Interviewer: The target is a UspA domain protein from Halobacteria: MTDLLQRTLVPVKNSDDAIATCTALADYLDGDTKLVAILHVAEQTEGYMDHASPEALRERANELFALCGKQLDESLPVRTELRFGTDVVEEIAEAAVELDVDAIVFRPCSERRLTDLLSGDAERRLLRNAPCPVVTLSDDGGVSEVSA

The starting minibinder is: HEEEEEEDRKSKLVIIIEIENGNIMRVRIRPKGVKLSDKIDFAIQYLGPVPPEIVERIRNIPEGEPVRFRLNVPGIGPANVEIERQREPEEELN

Predicted starting complex, target first:
């Protein structure tokens, strides 16, 4: 395992993404892992808490986190973070600082895009503002650091 | 008063749920421009049925002093819950 994967932040947006990202990540983790922080950001409109019921949001978040947990070894130090905020990039960057992670981890959906979770502009903003390396998990078994 | 409402809108809530098996879930409620009272209402509903004496403590939560209690959270089970009101830092211009 690389030094960058001892403490990871793993943003996930939906069930398919949660399964794909956590399945890929599982191949790189072992008993030296210190933290796997699964993050979901429920994006909100500024000035507004207009949502489906809070109970439904709890159930959705619990479902996403449980799916991630199923892909990961039970012994791993997994924590979950749910954030309600207006700016997904800001929430990811702030979570990375607060959890003191070594890397923010994505499974890329294409060579040009880091993730479907972020728009292209948001992706660029994350790379410029991340407090730590952003890494991708390649299909060939490698971990690649993304440069701004 | 508008100044008081602006201060409320800069508050965020952090809910820490320590599940009996030792797992920790954190829920942060910080959408900009939302009153603290609305964030609190959301948090209470998020946790499920909360005893009235605990609801009162949450509604009167001072900044930086966590409210701690034990609750059976629907879908999660028995948990130790901590709620803290925090102030958002002023945004720095870049």
């Amino acid at each position: 395992m690389t030094d960058l994967l001892q403490r990871t932040l793993v943003p996930v947006k939906n069930s398919d993404d949660a399964i794909a990202t956590c399945t890929a990540l599982a191949d790189y983790l072992d008993g030296d892992t210190k933290l796997v922080a699964i993050l979901h950001v429920a994006e909100q409109t500024e000035g507004y808490m207009d949502h489906a019921s809070p109970e439904a949001l709890r159930e959705r978040a619990n479902e996403l986190f449980a799916l991630c947990g199923k892909q990961l070894d039970e012994s791993l130090p997994v924590r979950t973070e749910l954030r309600f905020g207006t700016d997904v990039v800001e929430e990811i960057a702030e979570a990375a600082v607060e959890l003191d992670v070594d890397a923010i981890v994505f499974r890329p959906c294409s060579e040009r895009r880091l993730t479907d979770l972020l728009s292209g502009d948001a992706e660029r903003r994350l790379l410029r503002n991340a407090p730590c390396p952003v890494v991708t998990l390649s299909d060939d078994g490698g971990v690649s650091e993304v440069s701004a | 008063h508008e100044e008081e409402e602006e201060e409320d809108r800069k508050s965020k809530l952090v809910i820490i749920i320590e599940i009996e098996n030792g797992n920790i879930m954190r829920v942060r409620i910080r959408p900009k421009g939302v009153k603290l009272s609305d964030k609190i209402d959301f948090a209470i509903q998020y946790l499920g049925p909360v005893p009235p004496e605990i609801v009162e403590r949450i509604r009167n939560i001072p900044e930086g002093e966590p409210v701690r209690f034990r609750l059976n959270v629907p879908g999660i089970g028995p948990a130790n819950v901590e709620i803290e009101r925090q102030r958002e830092p002023e945004e720095e211009l870049n």

Where do they meet?

Designer: The binder's second strand pairs with the target strand running from Arg79 to Gly85. Its second helix covers target Met49, Pro54, Leu57, Leu82 and Phe84, while basic side chains reach toward target Glu90, Glu91, Glu94 and Glu98. All structures and binding effects here are computed and may be mistaken.

Interviewer: That design is our template. What does F42I do, in the second helix?

Designer: It is predicted to be strongly deleterious. Phe42 nestles among target Met49, Pro54, Leu57 and Phe84. Isoleucine yields no reliable pose, perhaps because it cannot fill the ring's space.

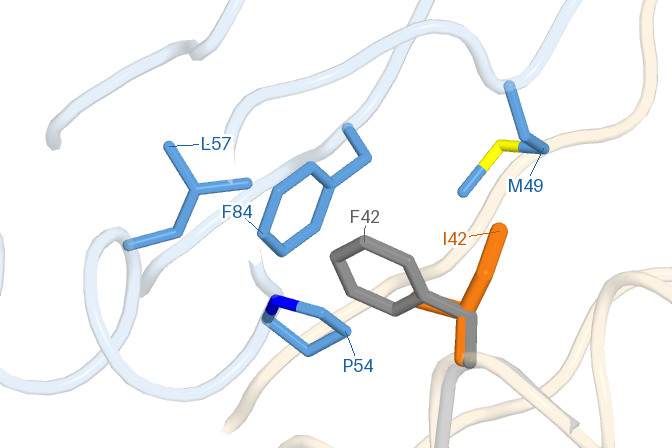
F42I overlaid on the template pose near target Met49, Pro54, Leu57 and Phe84, with the old side chain gray, the new orange and target residues blue. Here and below, any dashes link polar atoms that lie close in one sampled model; some don't hold up in repeat predictions, and the text doesn't count them.

Interviewer: And F42M with the loop substitution E91D?

Designer: The pair is expected to hurt. Met42 keeps the other hydrophobic partners but misses target Leu57. Binder Asp91 no longer crowds the like-charged target Glu90, yet binder Lys12 loses its salt bridge to Glu94. Neither substitution can be blamed separately.

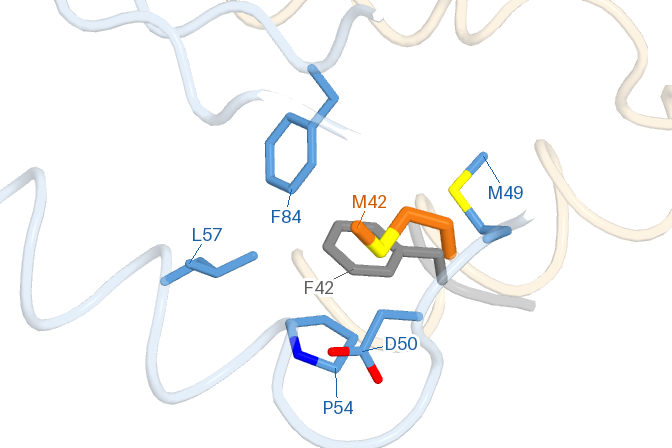
F42M near target Met49, Pro54, Leu57 and Phe84.

Interviewer: What about Q45L, also in that helix?

Designer: It is predicted to be highly deleterious. Gln45 rests against target Pro54, and with leucine the complex is uncertain. The position may need a polar tip.

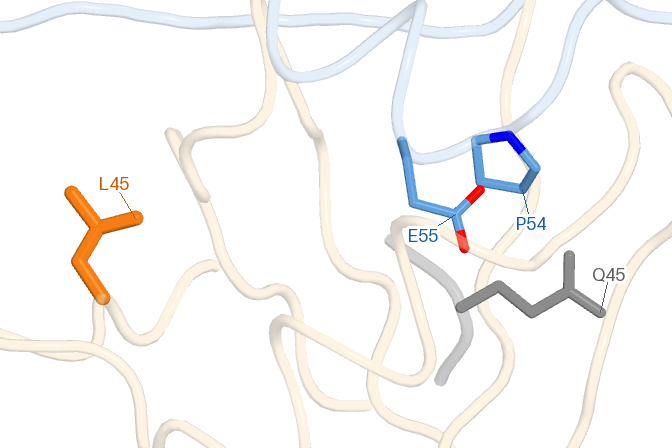
Q45L overlaid on the template pose near target Pro54 and Glu55.

Interviewer: N23V, K32I and P74Q together?

Designer: They are predicted to be neutral, so the template stays. Strand position 23 merely gives up a faint contact. In the loops, Ile32 loses lysine's salt bridge to target Glu90 but retains Glu46 and Gly47, and Gln74 engages target Arg58 as proline does.

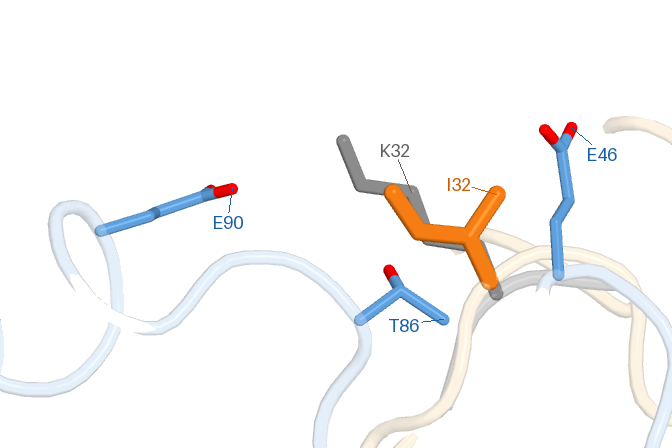
K32I near target Glu46, Thr86 and Glu90.

Interviewer: What happens with Y46F, in the second helix?

Designer: This is expected to help, and it becomes the template. Like tyrosine, Phe46 contacts target Arg58 and Leu82 and hydrogen-bonds to Arg58 through its backbone, but it also reaches Phe84. Removing the hydroxyl probably suits these hydrophobic surroundings.

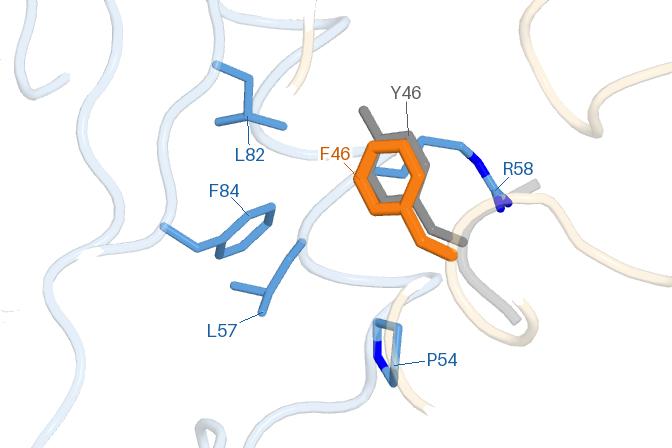
Y46F near target Arg58, Leu82 and Phe84.

Interviewer: And L93S, in the binder's tail?

Designer: The prediction is neutral, and we keep leucine. Serine gives up contact with target Glu90 and Asn129, which apparently matters little.

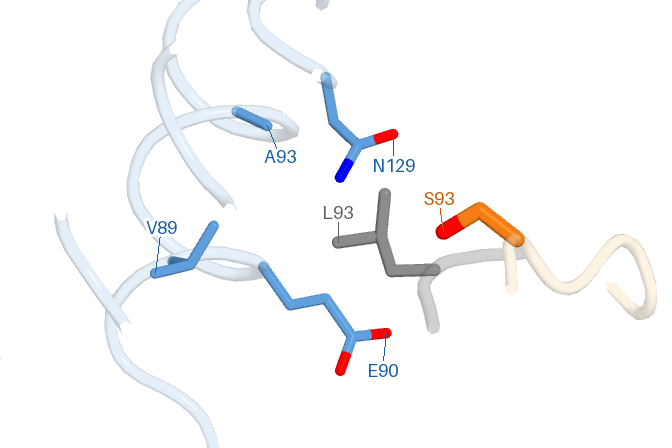
L93S near target Glu90 and Asn129.

Interviewer: How does F46D fare?

Designer: It is expected to hurt badly, with no dependable pose. Aspartate removes the ring lying against target Arg58, Leu82 and Phe84, and would probably bury a charge.

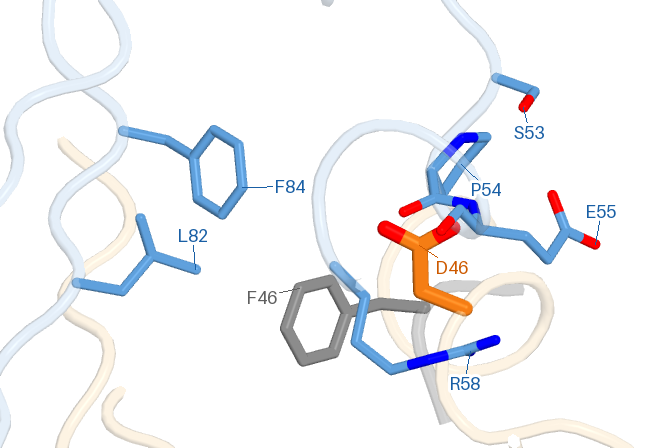
F46D overlaid on the template pose near target Arg58, Leu82 and Phe84.

Interviewer: R26M in the pairing strand, with F42V?

Designer: This candidate is predicted to be severely deleterious. Arg26 touches target Glu81 and bonds by its backbone to Thr80 and Leu82, but the new complex is too uncertain to interpret. Losing the Phe42 ring is a plausible cause, though it isn't isolated here.

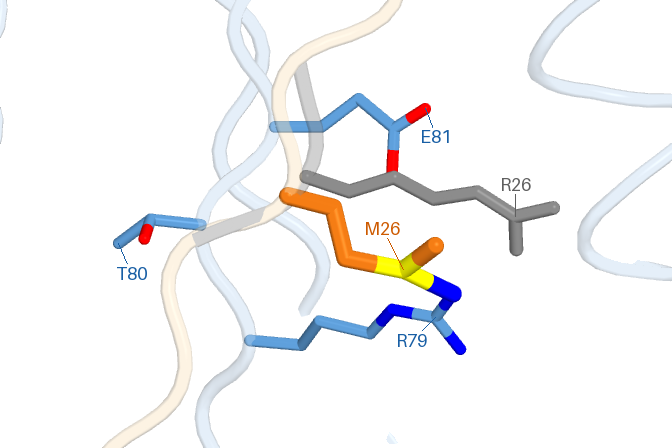
R26M near target Arg79, Thr80 and Glu81.

Interviewer: What about R28V in that strand, with Q45R?

Designer: Together they are expected to help greatly, giving a new template. Val28 sacrifices salt bridges to target Glu81 and Glu98, but keeps the backbone bonds and removes a positive charge beside target Arg83. Binder Arg26 now pairs with Glu81. Arg45 still touches target Pro54 and adds a salt bridge to Glu55. Either substitution, or both, could explain the gain.

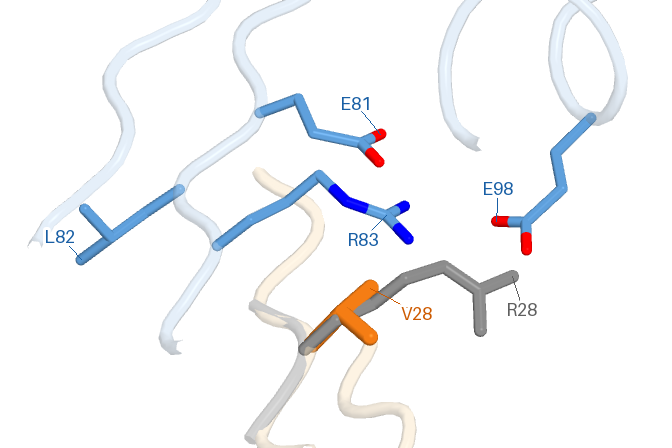
R28V near target Glu81, Leu82, Arg83 and Glu98.

Interviewer: M25Q and V27D in the strand, plus F42Y?

Designer: They are predicted to be very deleterious, and the pose shifts. Gln25, Asp27 and Tyr42 make polar contacts with target Asn62, Arg58 and Gln44, respectively. These seem poor compensation for lost packing on target Phe65, Phe84 and the rest of Phe42's hydrophobic patch.

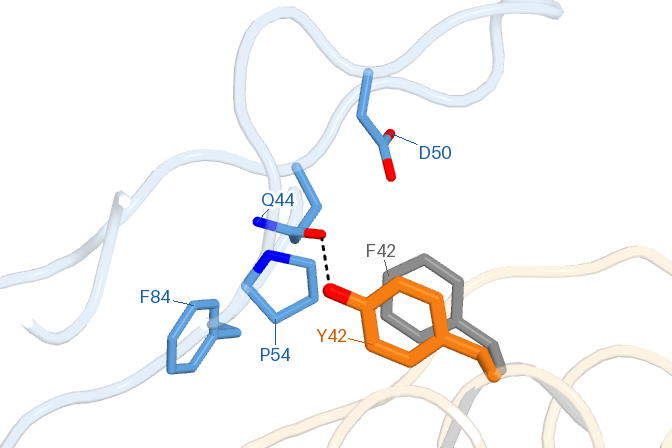
F42Y near target Gln44, Pro54 and Phe84, with the old binder overlaid on the new pose.

Interviewer: And P31M, F46R and P74R?

Designer: Expect them to hurt considerably, with no credible pose emerging. Pro31 normally fits against target Gln44, Met49, Phe84 and Gly85. Both new arginines replace residues touching target Arg58, so repulsion may contribute, along with lost packing.

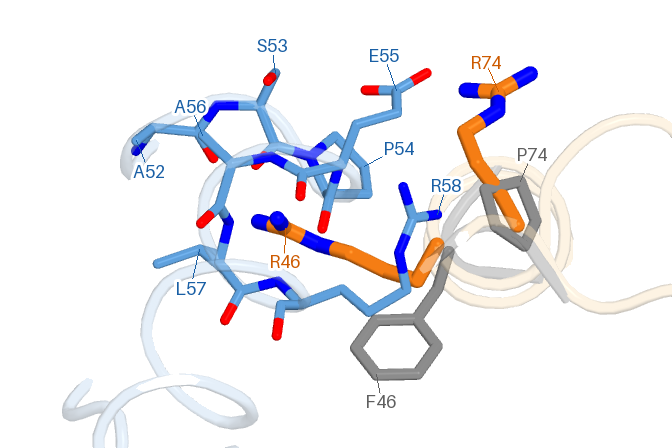
F46R and P74R overlaid on the template pose near target Pro54, Leu57 and Arg58.

Interviewer: What do I19D, E65K and I76H do?

Designer: They are predicted to be beneficial, and all join the template. Binder positions 19 and 65 make no lasting target contact before or after. His76, in the fourth strand, touches target Asn62 as isoleucine does and adds a hydrogen bond, while binder Lys32 gains contact with target Thr86. Histidine is a plausible contributor, but the credit cannot be divided.

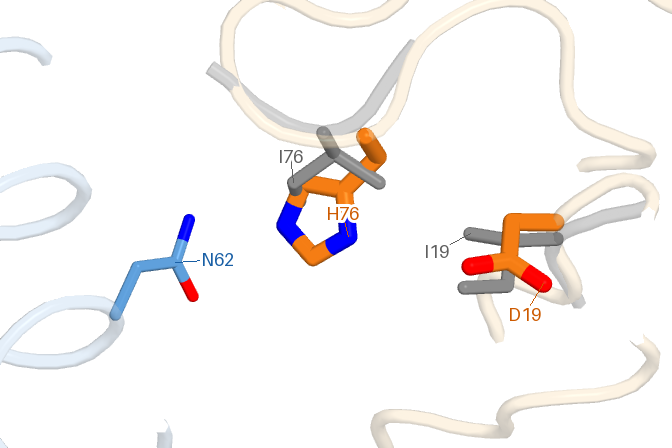
I76H and I19D, with target Asn62.

Interviewer: How about V28Y?

Designer: It is expected to hurt. Tyrosine adds contact with target Glu81 and a hydrogen bond to Glu98, but binder Arg26 loses its Glu81 salt bridge. The bulky ring may crowd out its neighbor.

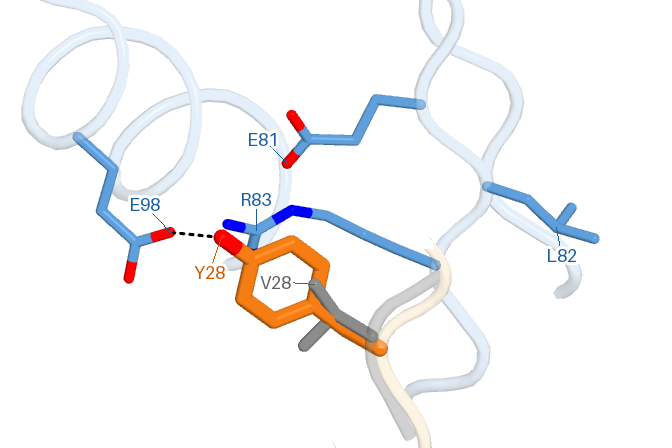
V28Y near target Glu81, Arg83 and Glu98.

Interviewer: And L47D, in the second helix?

Designer: The predicted effect is strongly deleterious. Leu47 only grazes target Arg58 and aspartate makes no stable contact, so direct contacts don't explain it. Binder Lys32 and Val34 lose some target contacts, suggesting that leucine supports the binder's own fold.

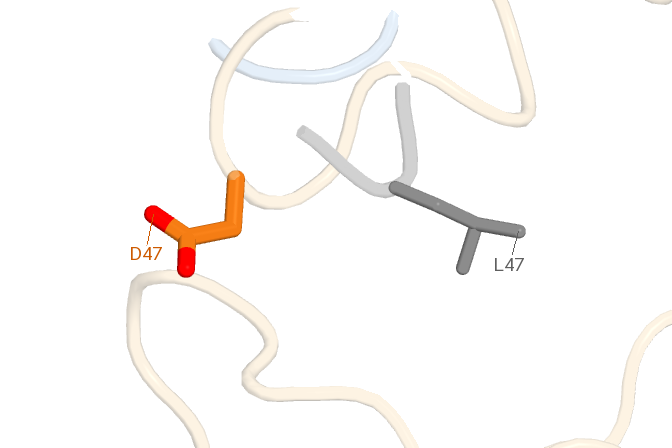
L47D, with the old binder overlaid on the new pose and no target residue near enough to draw.

Interviewer: What if V28R and F46Y restore those original residues?

Designer: That is expected to hurt substantially. Arg28 regains salt bridges to target Glu81 and Glu98 but again sits beside Arg83. Tyr46 keeps phenylalanine's partners while bringing back the hydroxyl. Since Arg45 remains, it evidently cannot sustain the gains alone.

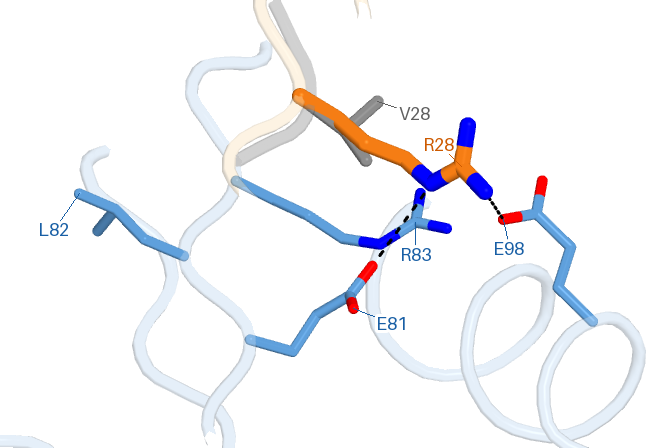
V28R near target Glu81, Arg83 and Glu98.

Interviewer: R26T?

Designer: It is predicted to be neutral, and arginine stays. Threonine retains the backbone bonds to target Thr80 and Leu82. It loses salt bridges to Glu81 and Glu98 but also the repulsion from Arg83, and these may cancel.

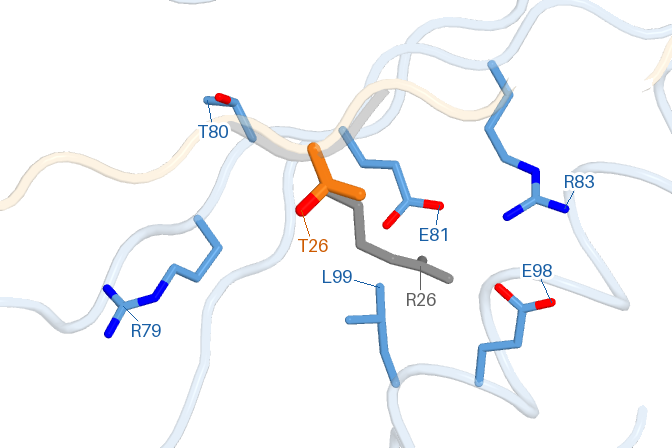
R26T near target Thr80, Glu81, Arg83 and Glu98.

Interviewer: And R45K?

Designer: No real change is expected, so the template stands. Lysine still touches target Pro54 without the Glu55 salt bridge, suggesting that bridge is dispensable.

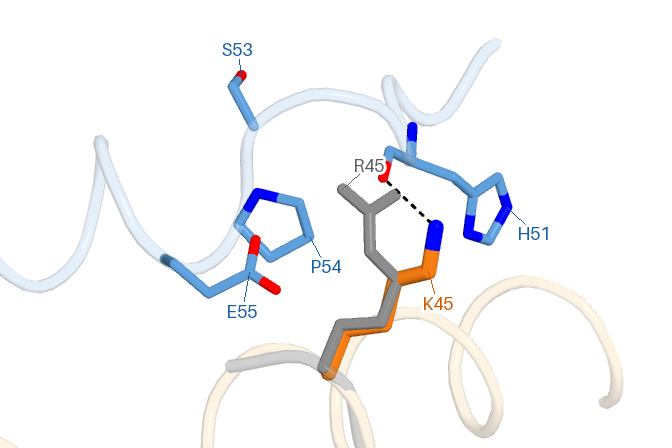
R45K near target Pro54 and Glu55.

Interviewer: Which design comes out best overall?

Designer: The template carrying I19D, R28V, Q45R, Y46F, E65K and I76H. It is predicted to bind far better than the start, with a confidently modelled interface: HEEEEEEDRKSKLVIIIEDENGNIMRVVIRPKGVKLSDKIDFAIRFLGPVPPEIVERIRNIPEGKPVRFRLNVPGHGPANVEIERQREPEEELN

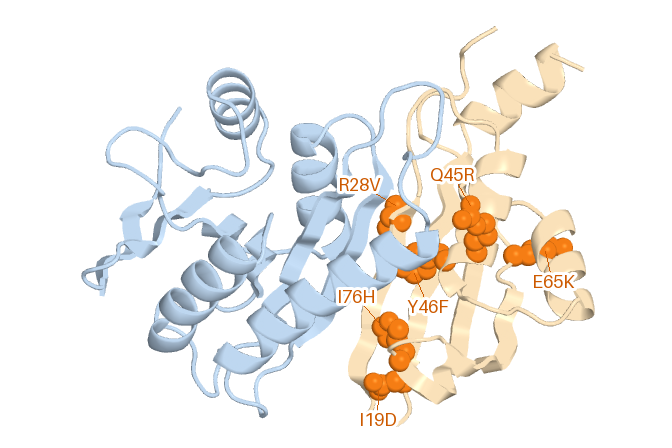
The final complex, with the target pale blue, the binder pale orange and side chains differing from the start as orange spheres.

Interviewer: So what does this target want?

Designer: The predictions favor a strand paired with target Thr80, Leu82 and Phe84, alongside hydrophobic packing. Phenylalanine is preferred at binder positions 42 and 46, and every candidate replacing Phe42 fares worse. Met25, Val27 and Pro31 look worth keeping, though they change only in combinations, and Leu47 seems to matter indirectly.

Position 28 favors compact, uncharged valine beside target Arg83. Position 45 suits a long side chain with a polar tip, such as arginine or lysine, and histidine at 76 fits target Asn62. Positions 26, 32 and 93 appear more forgiving.

The predictions argue against charges in the hydrophobic patch, aspartate at 47, leucine at 45, bulk at 28, and trading hydrophobic packing for extra salt bridges or hydrogen bonds.